# A nanobody against a hydrogenase maturation protease

The target is a hydrogenase maturation protease from a Candidatus Acetothermia bacterium: MARQWIGSSGTDMDLVIGVGNTLRRDDGLGPFIVNSLPPIDGVLTLAVHQLTADLIEQVSRAKRVLFIDASTVDEPIKVKRITEHSASLGHVFGPAALLNLAKGIHGSAPEGWLLPVSGYDFDFGEELSPKAAAVVPTAKAVVLNWIYDGEEHSSSPCSDDVE

The starting binder is a nanobody: QVQLQESGGGLVQAGGSLRLSCAASGSISDFDSVGWYRQAPGKQREFVAISSATINVLAGSVKGRFTISRDNAKNTVYLQMNSLEPEDTAVYYCNVFQGIREYWGQGTQVTVSA

Backbone model:
């Protein structure tokens, strides 16, 4: 097939999508975090203002997809598995809706994961609040952990942490 | 105004070990994260290791061979590199974050010969 996506070992690729409006301060956490990642073989990164149906094909080709999005509640920086009940009635086209639509169109969807990162200031502006900025390194480490430990994350808690 | 200085690089034979050190100067007593990156000639800089308050992460290519650690009292980050392979040859960079402020060292050369 002459039109086949070259370099689309897509079913072998993890996809990391940072979602949010970079003109609304902490709503830009998703794009900021994903754009701060180093290049990683086997990982595609996208920064988008919002999720749209245009992403269905790319998402459906991924092995796993991680969505990074600002949260308006104070919560731990931990990845969550997306289930069919995760976002059924949002006013915004969300990760679960995108995955459900991909499954409906292509017969399958990748494993979907969400990393909510708490934001604190959503006014006009391009800069993160100091409080949100302080958690970005932790969020980046959590993303890298998802990329590299995805199959071994259930090992016992590491008793010999960094000293 | 954090300044970073790497040391401990050099020439080593395959199978050998090196310990890289990254000393931070200034009065910063806590980092939100510390990490190591490397860049081989003609390649993009790649992730090696990161340590946050809650987790340590190693890149797949070095997992099981490298260990990241730190001595907070000395503001020093270490990368213990064991079972070195020629593919580990690169300039290694120390990286730290204080909030969104990112600081990089100047790099230290590691060369692994067959």

The site centers on a helical stretch of the target from A133 to D149, with F32 and P38 nearby. The binder's CDR2 lies along this stretch, CDR1 and CDR3 meet its early turns, and framework residues Y37 and F47 rest against target P38. Numbering is sequential along each chain and follows no antibody scheme.

All structures and binding outcomes here are computed, not measured. Each mutant is built on, and compared with, the best design so far, called the parent sequence.

## CDR2 and its neighboring loops

The first mutant is I50->M + F97->R. Binder I50 in CDR2 packs against target A141 and L144, and F97 in CDR3 against target P137. The mutant's affinity is estimated to be far lower than that of the parent sequence. No reliable binding pose emerges. Methionine may fit less snugly, or arginine may be repelled by target K140, a turn beyond P137.

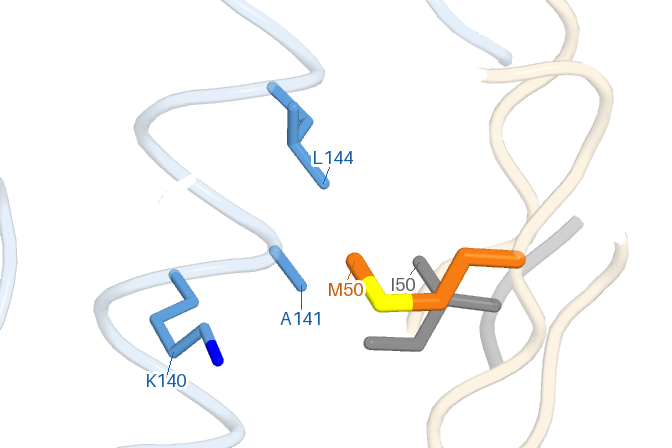
I50->M beside target K140, A141 and L144, with the old side chain gray, the new one orange and target residues blue. The close-ups each come from a single predicted structure, whose polar contacts are dashed; only those that persist from model to model count as bonds in the text.

In S52->Y + L58->A, the serine hydrogen-bonds to target T138, while the leucine only grazes target Y148. The swaps are predicted to render the binder much less sticky. The complex cannot be modelled with confidence, though tyrosine may simply be too large for the serine's place.

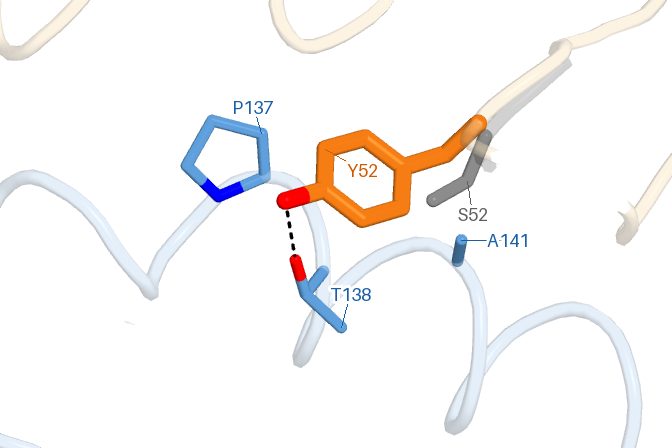
S52->Y beside target P137, T138 and A141.

I55->Y + A59->F changes two more CDR2 residues: I55 lies against target V142 and N145, and A59 against target Y148. In short, the prediction is much worse. No dependable pose is found. Both swaps add aromatic rings where the surfaces already meet, so crowding is plausible.

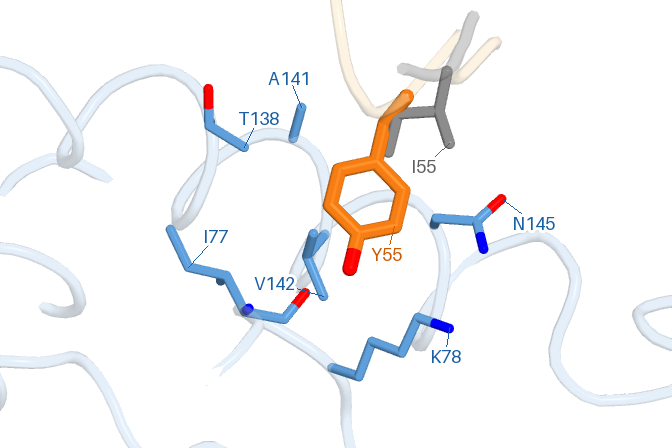
I55->Y laid onto the earlier design's pose, near target T138, A141, V142 and N145.

S52->N + I100->V alters the hydrogen-bond partner of target T138 and the CDR3 isoleucine that touches target F32 and A133. Carrying these swaps, the binder is expected to attach less firmly. N52 instead makes a backbone hydrogen bond with target H153, and V100 keeps A133 but loses F32. Binder I55 gains target E152, while binder D32 leaves target P137. The new contacts with the target's tail apparently do not repay these losses.

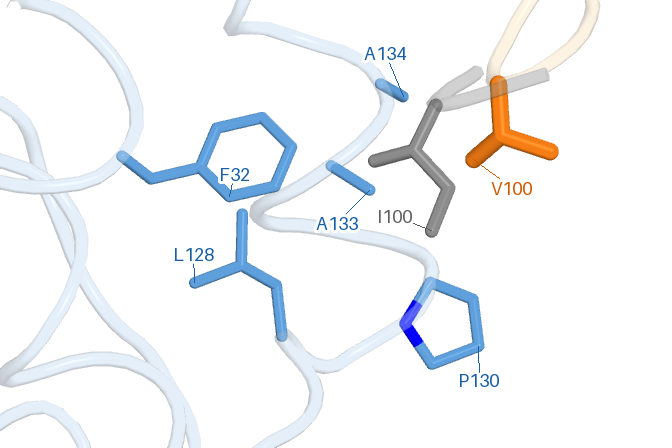
I100->V among target F32, L128, P130 and A133.

T54->Y + L58->I concerns the margin of CDR2, where T54 has no stable partner and L58 brushes target Y148. The model classes this mutant as strongly affinity-lowering. It yields no trustworthy pose, and the sparse original contacts do not explain why.

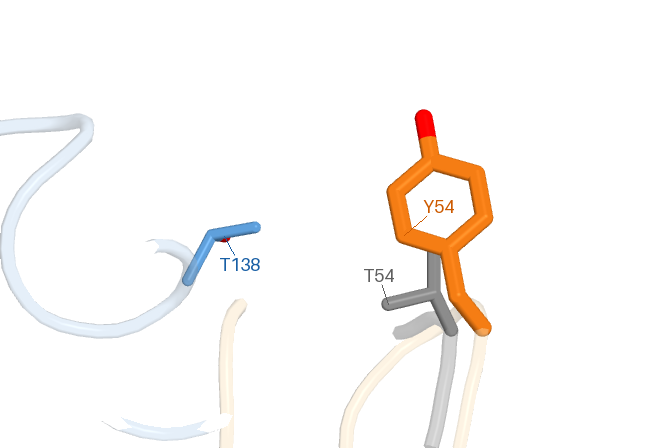
T54->Y near target T138.

In D32->A + V57->T, the CDR1 aspartate rests on target P137, and the CDR2 valine nestles among target L144, N145 and Y148. Estimated affinity falls far below that of the parent sequence. The binder's placement is uncertain. Threonine has valine's shape but brings a hydroxyl to a largely nonpolar patch, which may be costly, as may shortening D32.

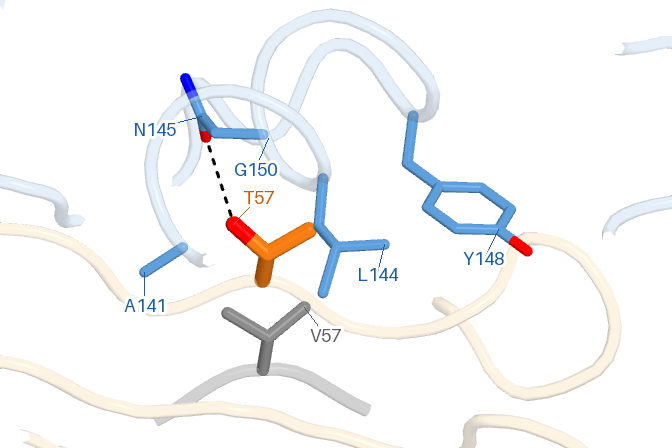
V57->T beside target L144, N145 and Y148.

N56->I + I100->T replaces a CDR2 asparagine with no lasting contact and the isoleucine on target F32 and A133. The pair is predicted to make the binder less sticky. I56 merely skims target V162 and E163, and T100 retains only A133. A smaller, more polar residue probably serves the F32 patch poorly.

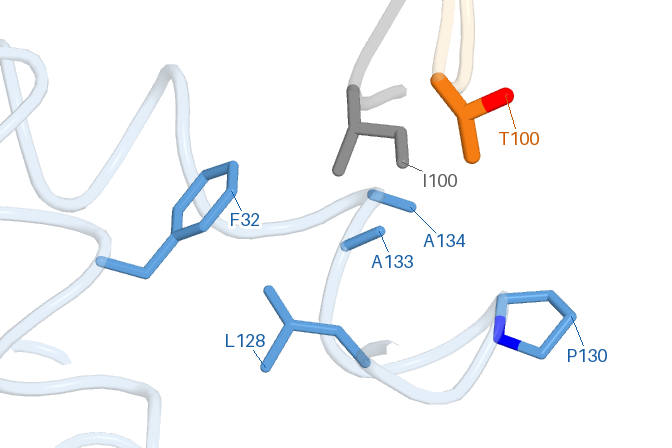
I100->T among target F32, L128, P130 and A133.

S52->A + N56->I removes the hydroxyl that bonds to target T138 and again replaces the unpartnered asparagine. In a word, the prediction is better, and this mutant becomes the parent sequence. A52 sits lightly against target P137, T138 and A141, and I56 grazes target N145. The serine's hydrogen bond is evidently dispensable in this pairing. A small nonpolar residue may settle more easily against the helix, but neither swap can be credited alone.

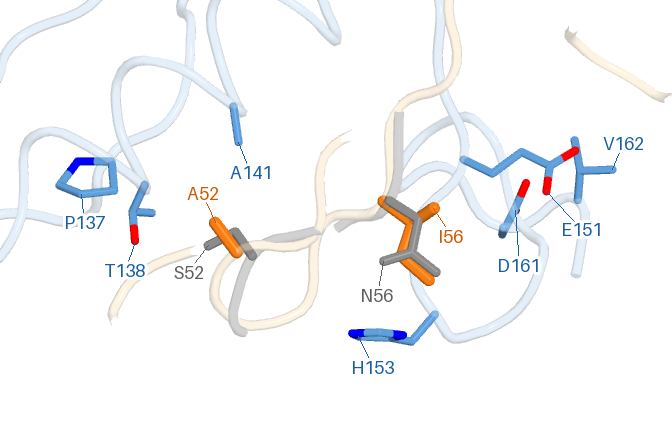
S52->A + N56->I, with target P137, T138, A141, E151 and H153.

I56->N + V57->P undoes the swap beside target N145 and replaces the valine on target L144, N145 and Y148. With these changes, the binder is expected to hold less firmly. N56 again lacks a stable partner. P57 touches target A141, L144 and N145 but not Y148, and binder I50 loses both A141 and L144. Proline may reshape the backbone at its neighbor's expense, although the reversion could also contribute.

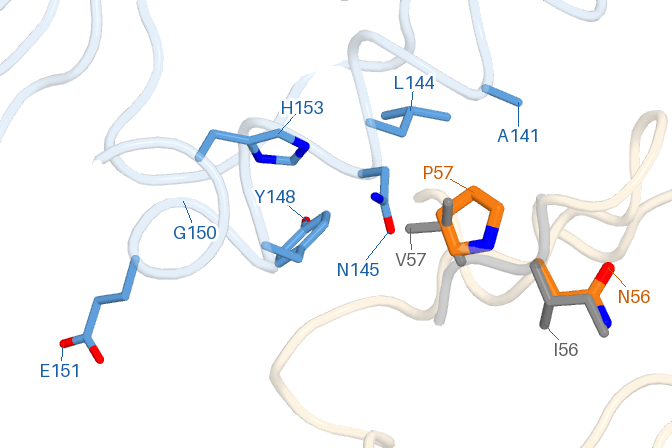
I56->N + V57->P, with target A141, L144, N145 and Y148.

## CDR3 and the early turns of the helix

F97->E changes only the phenylalanine lying on target P137. This mutant is computed to be strongly affinity-enhancing and becomes the parent sequence. E97 still packs against P137 and adds a salt bridge to target K140. Glutamate's methylene groups likely preserve the nonpolar contact while its carboxylate pairs with the lysine. The same lysine could have disfavored the earlier arginine.

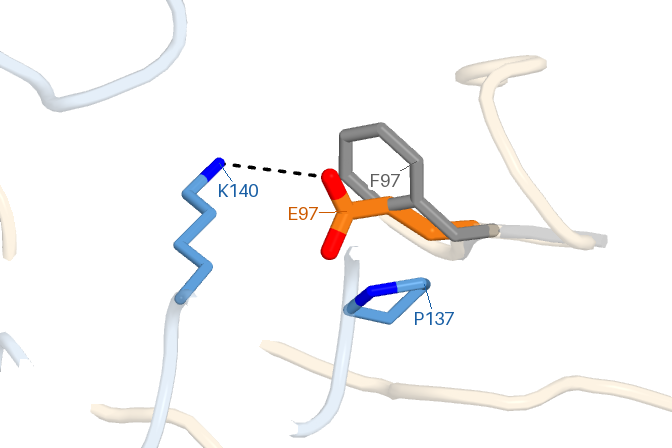
F97->E beside target P137 and K140.

In A52->L + G99->L, the alanine lightly touches target P137, T138 and A141, and the CDR3 glycine skims target A133, A134 and P137. Affinity is estimated to be far below that of the parent sequence. No convincing pose results. Every larger residue tried at 52 belongs to a poorer mutant, suggesting limited room, though each came with a second swap.

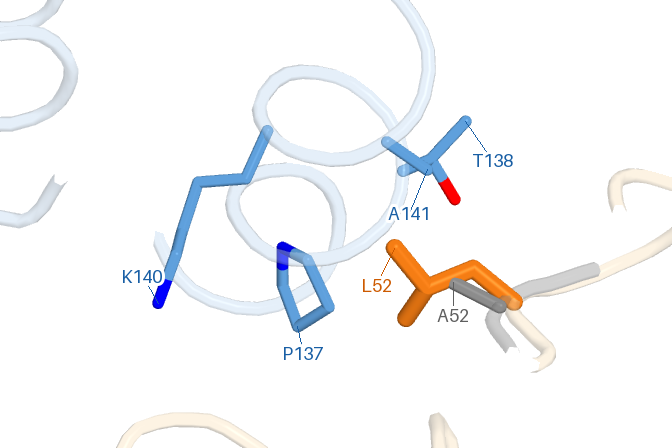
A52->L beside target P137, T138, K140 and A141.

G99->Y + I100->V changes the same glycine and the isoleucine that now contacts target F32, A133 and V136. The swaps leave the binder less sticky in the model. Yet Y99 packs against target P130, A133 and A134, V100 keeps the isoleucine's partners, and binder E102 gains a salt bridge to target K140. These contacts do not explain the decline; the loop may need glycine's flexibility or isoleucine's fuller packing.

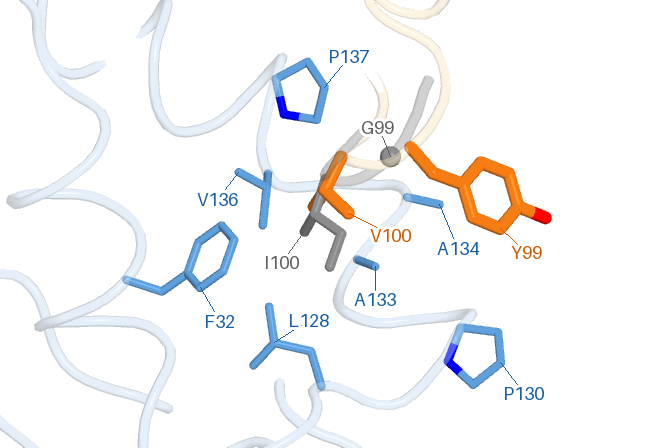
G99->Y + I100->V, with target F32, P130, A133, A134 and V136.

## Along the helix from P137 to Y148

D32->Y + I50->S alters the binder's aspartate on target P137 and its isoleucine on target A141 and L144. Put briefly, the prediction is much worse. Y32 finds no stable partner, and S50 only brushes L144. Serine is probably too short and polar to cover this hydrophobic patch, and the lost P137 contact may add to the cost.

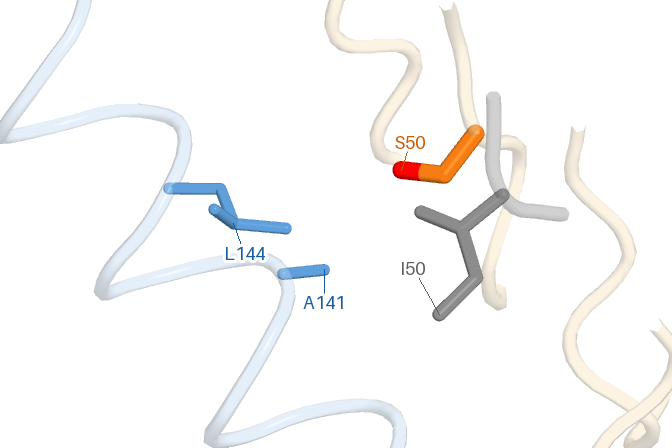
I50->S beside target A141 and L144.

S33->H + A59->L enlarges a CDR1 serine that grazes target P137 and the alanine against target Y148. Carrying both, the binder is predicted to attach far less firmly. H33 packs on P137 and L59 on Y148, but binder E97 loses its packing against P137. The added bulk may displace a more useful contact.

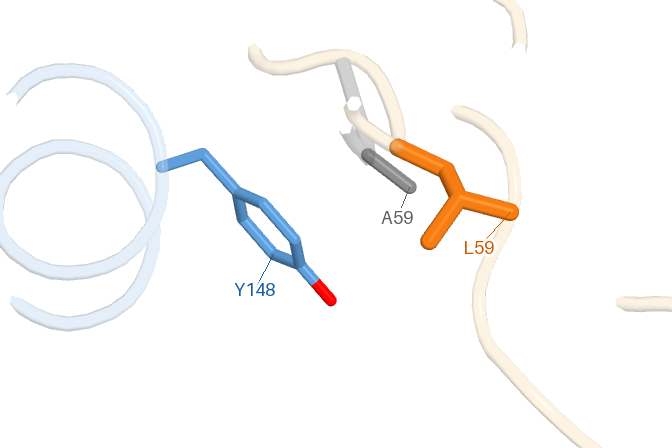
A59->L beside target Y148.

D32->W + V57->Y puts aromatic rings in place of the aspartate on target P137 and the valine among target L144, N145 and Y148. The mutant is computed to be sharply affinity-lowering. Its pose is unresolved, and either ring could be too large for these close contacts.

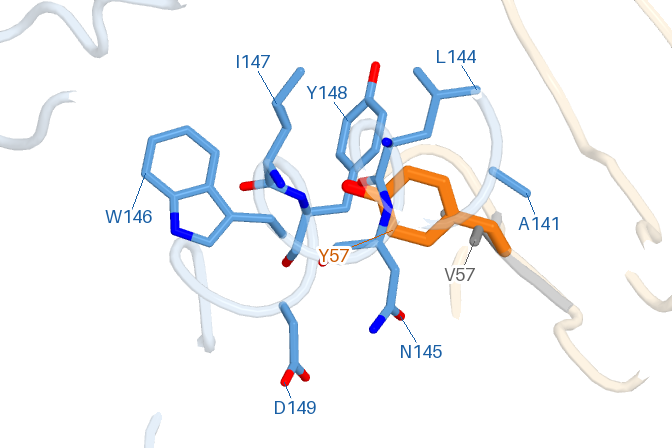
V57->Y laid onto the earlier design's pose, near target L144, N145, Y148 and D149.

E102->Q neutralizes a CDR3 glutamate in slight contact with target K140. Estimated affinity is close to that of the parent sequence, which is retained. Q102 grazes K140 just as lightly, and binder K63 forms a salt bridge with target D149, as it did in the starting design. The charge at 102 seems to matter little, perhaps because E97 already pairs with the lysine.

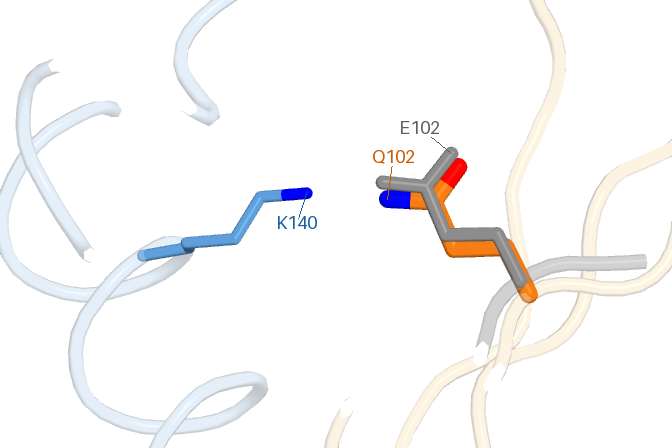
E102->Q near target K140.

## What the target wants from a binder

The best design carries S52->A + N56->I + F97->E. It has a confidently modelled interface and is predicted to bind far better than the starting nanobody.

Its sequence is: QVQLQESGGGLVQAGGSLRLSCAASGSISDFDSVGWYRQAPGKQREFVAISAATIIVLAGSVKGRFTISRDNAKNTVYLQMNSLEPEDTAVYYCNVEQGIREYWGQGTQVTVSA

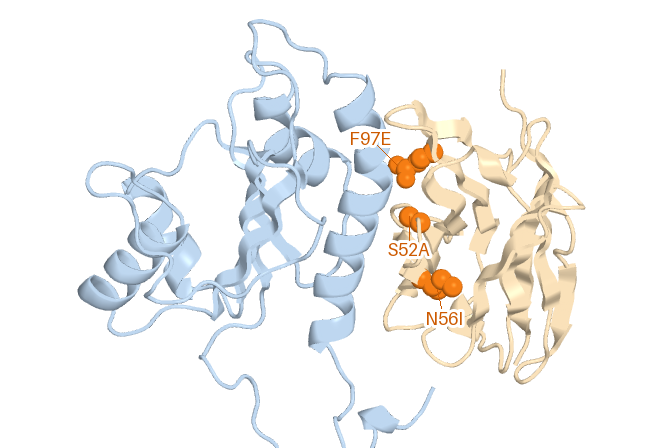
The final complex, with the target pale blue, the binder pale orange and side chains that differ from the start as orange spheres.

The predictions favor compact nonpolar side chains along the helix: binder I50 on target A141 and L144, I55 on A141 and V142, V57 on L144, N145 and Y148, and A59 on Y148. Binder I100 covers target F32, A133 and V136, and binder D32 rests on target P137. The framework's Y37 and F47, never varied here, cover target P38, with F47 also reaching L144 and Y148.

The clearest preference is for glutamate at binder position 97, where it can lie against target P137 and pair with K140. Alanine at 52 with isoleucine at 56 is also favored.

The predictions argue against extra bulk at binder positions 32, 52, 55, 57, 59 and 99, smaller or polar residues at 50 and 100, threonine or proline at 57, and positive charge at 97. These cautions come from paired swaps, so each is tentative. Overall, the modelled target favors a close nonpolar fit and a well-placed negative charge over added contact area.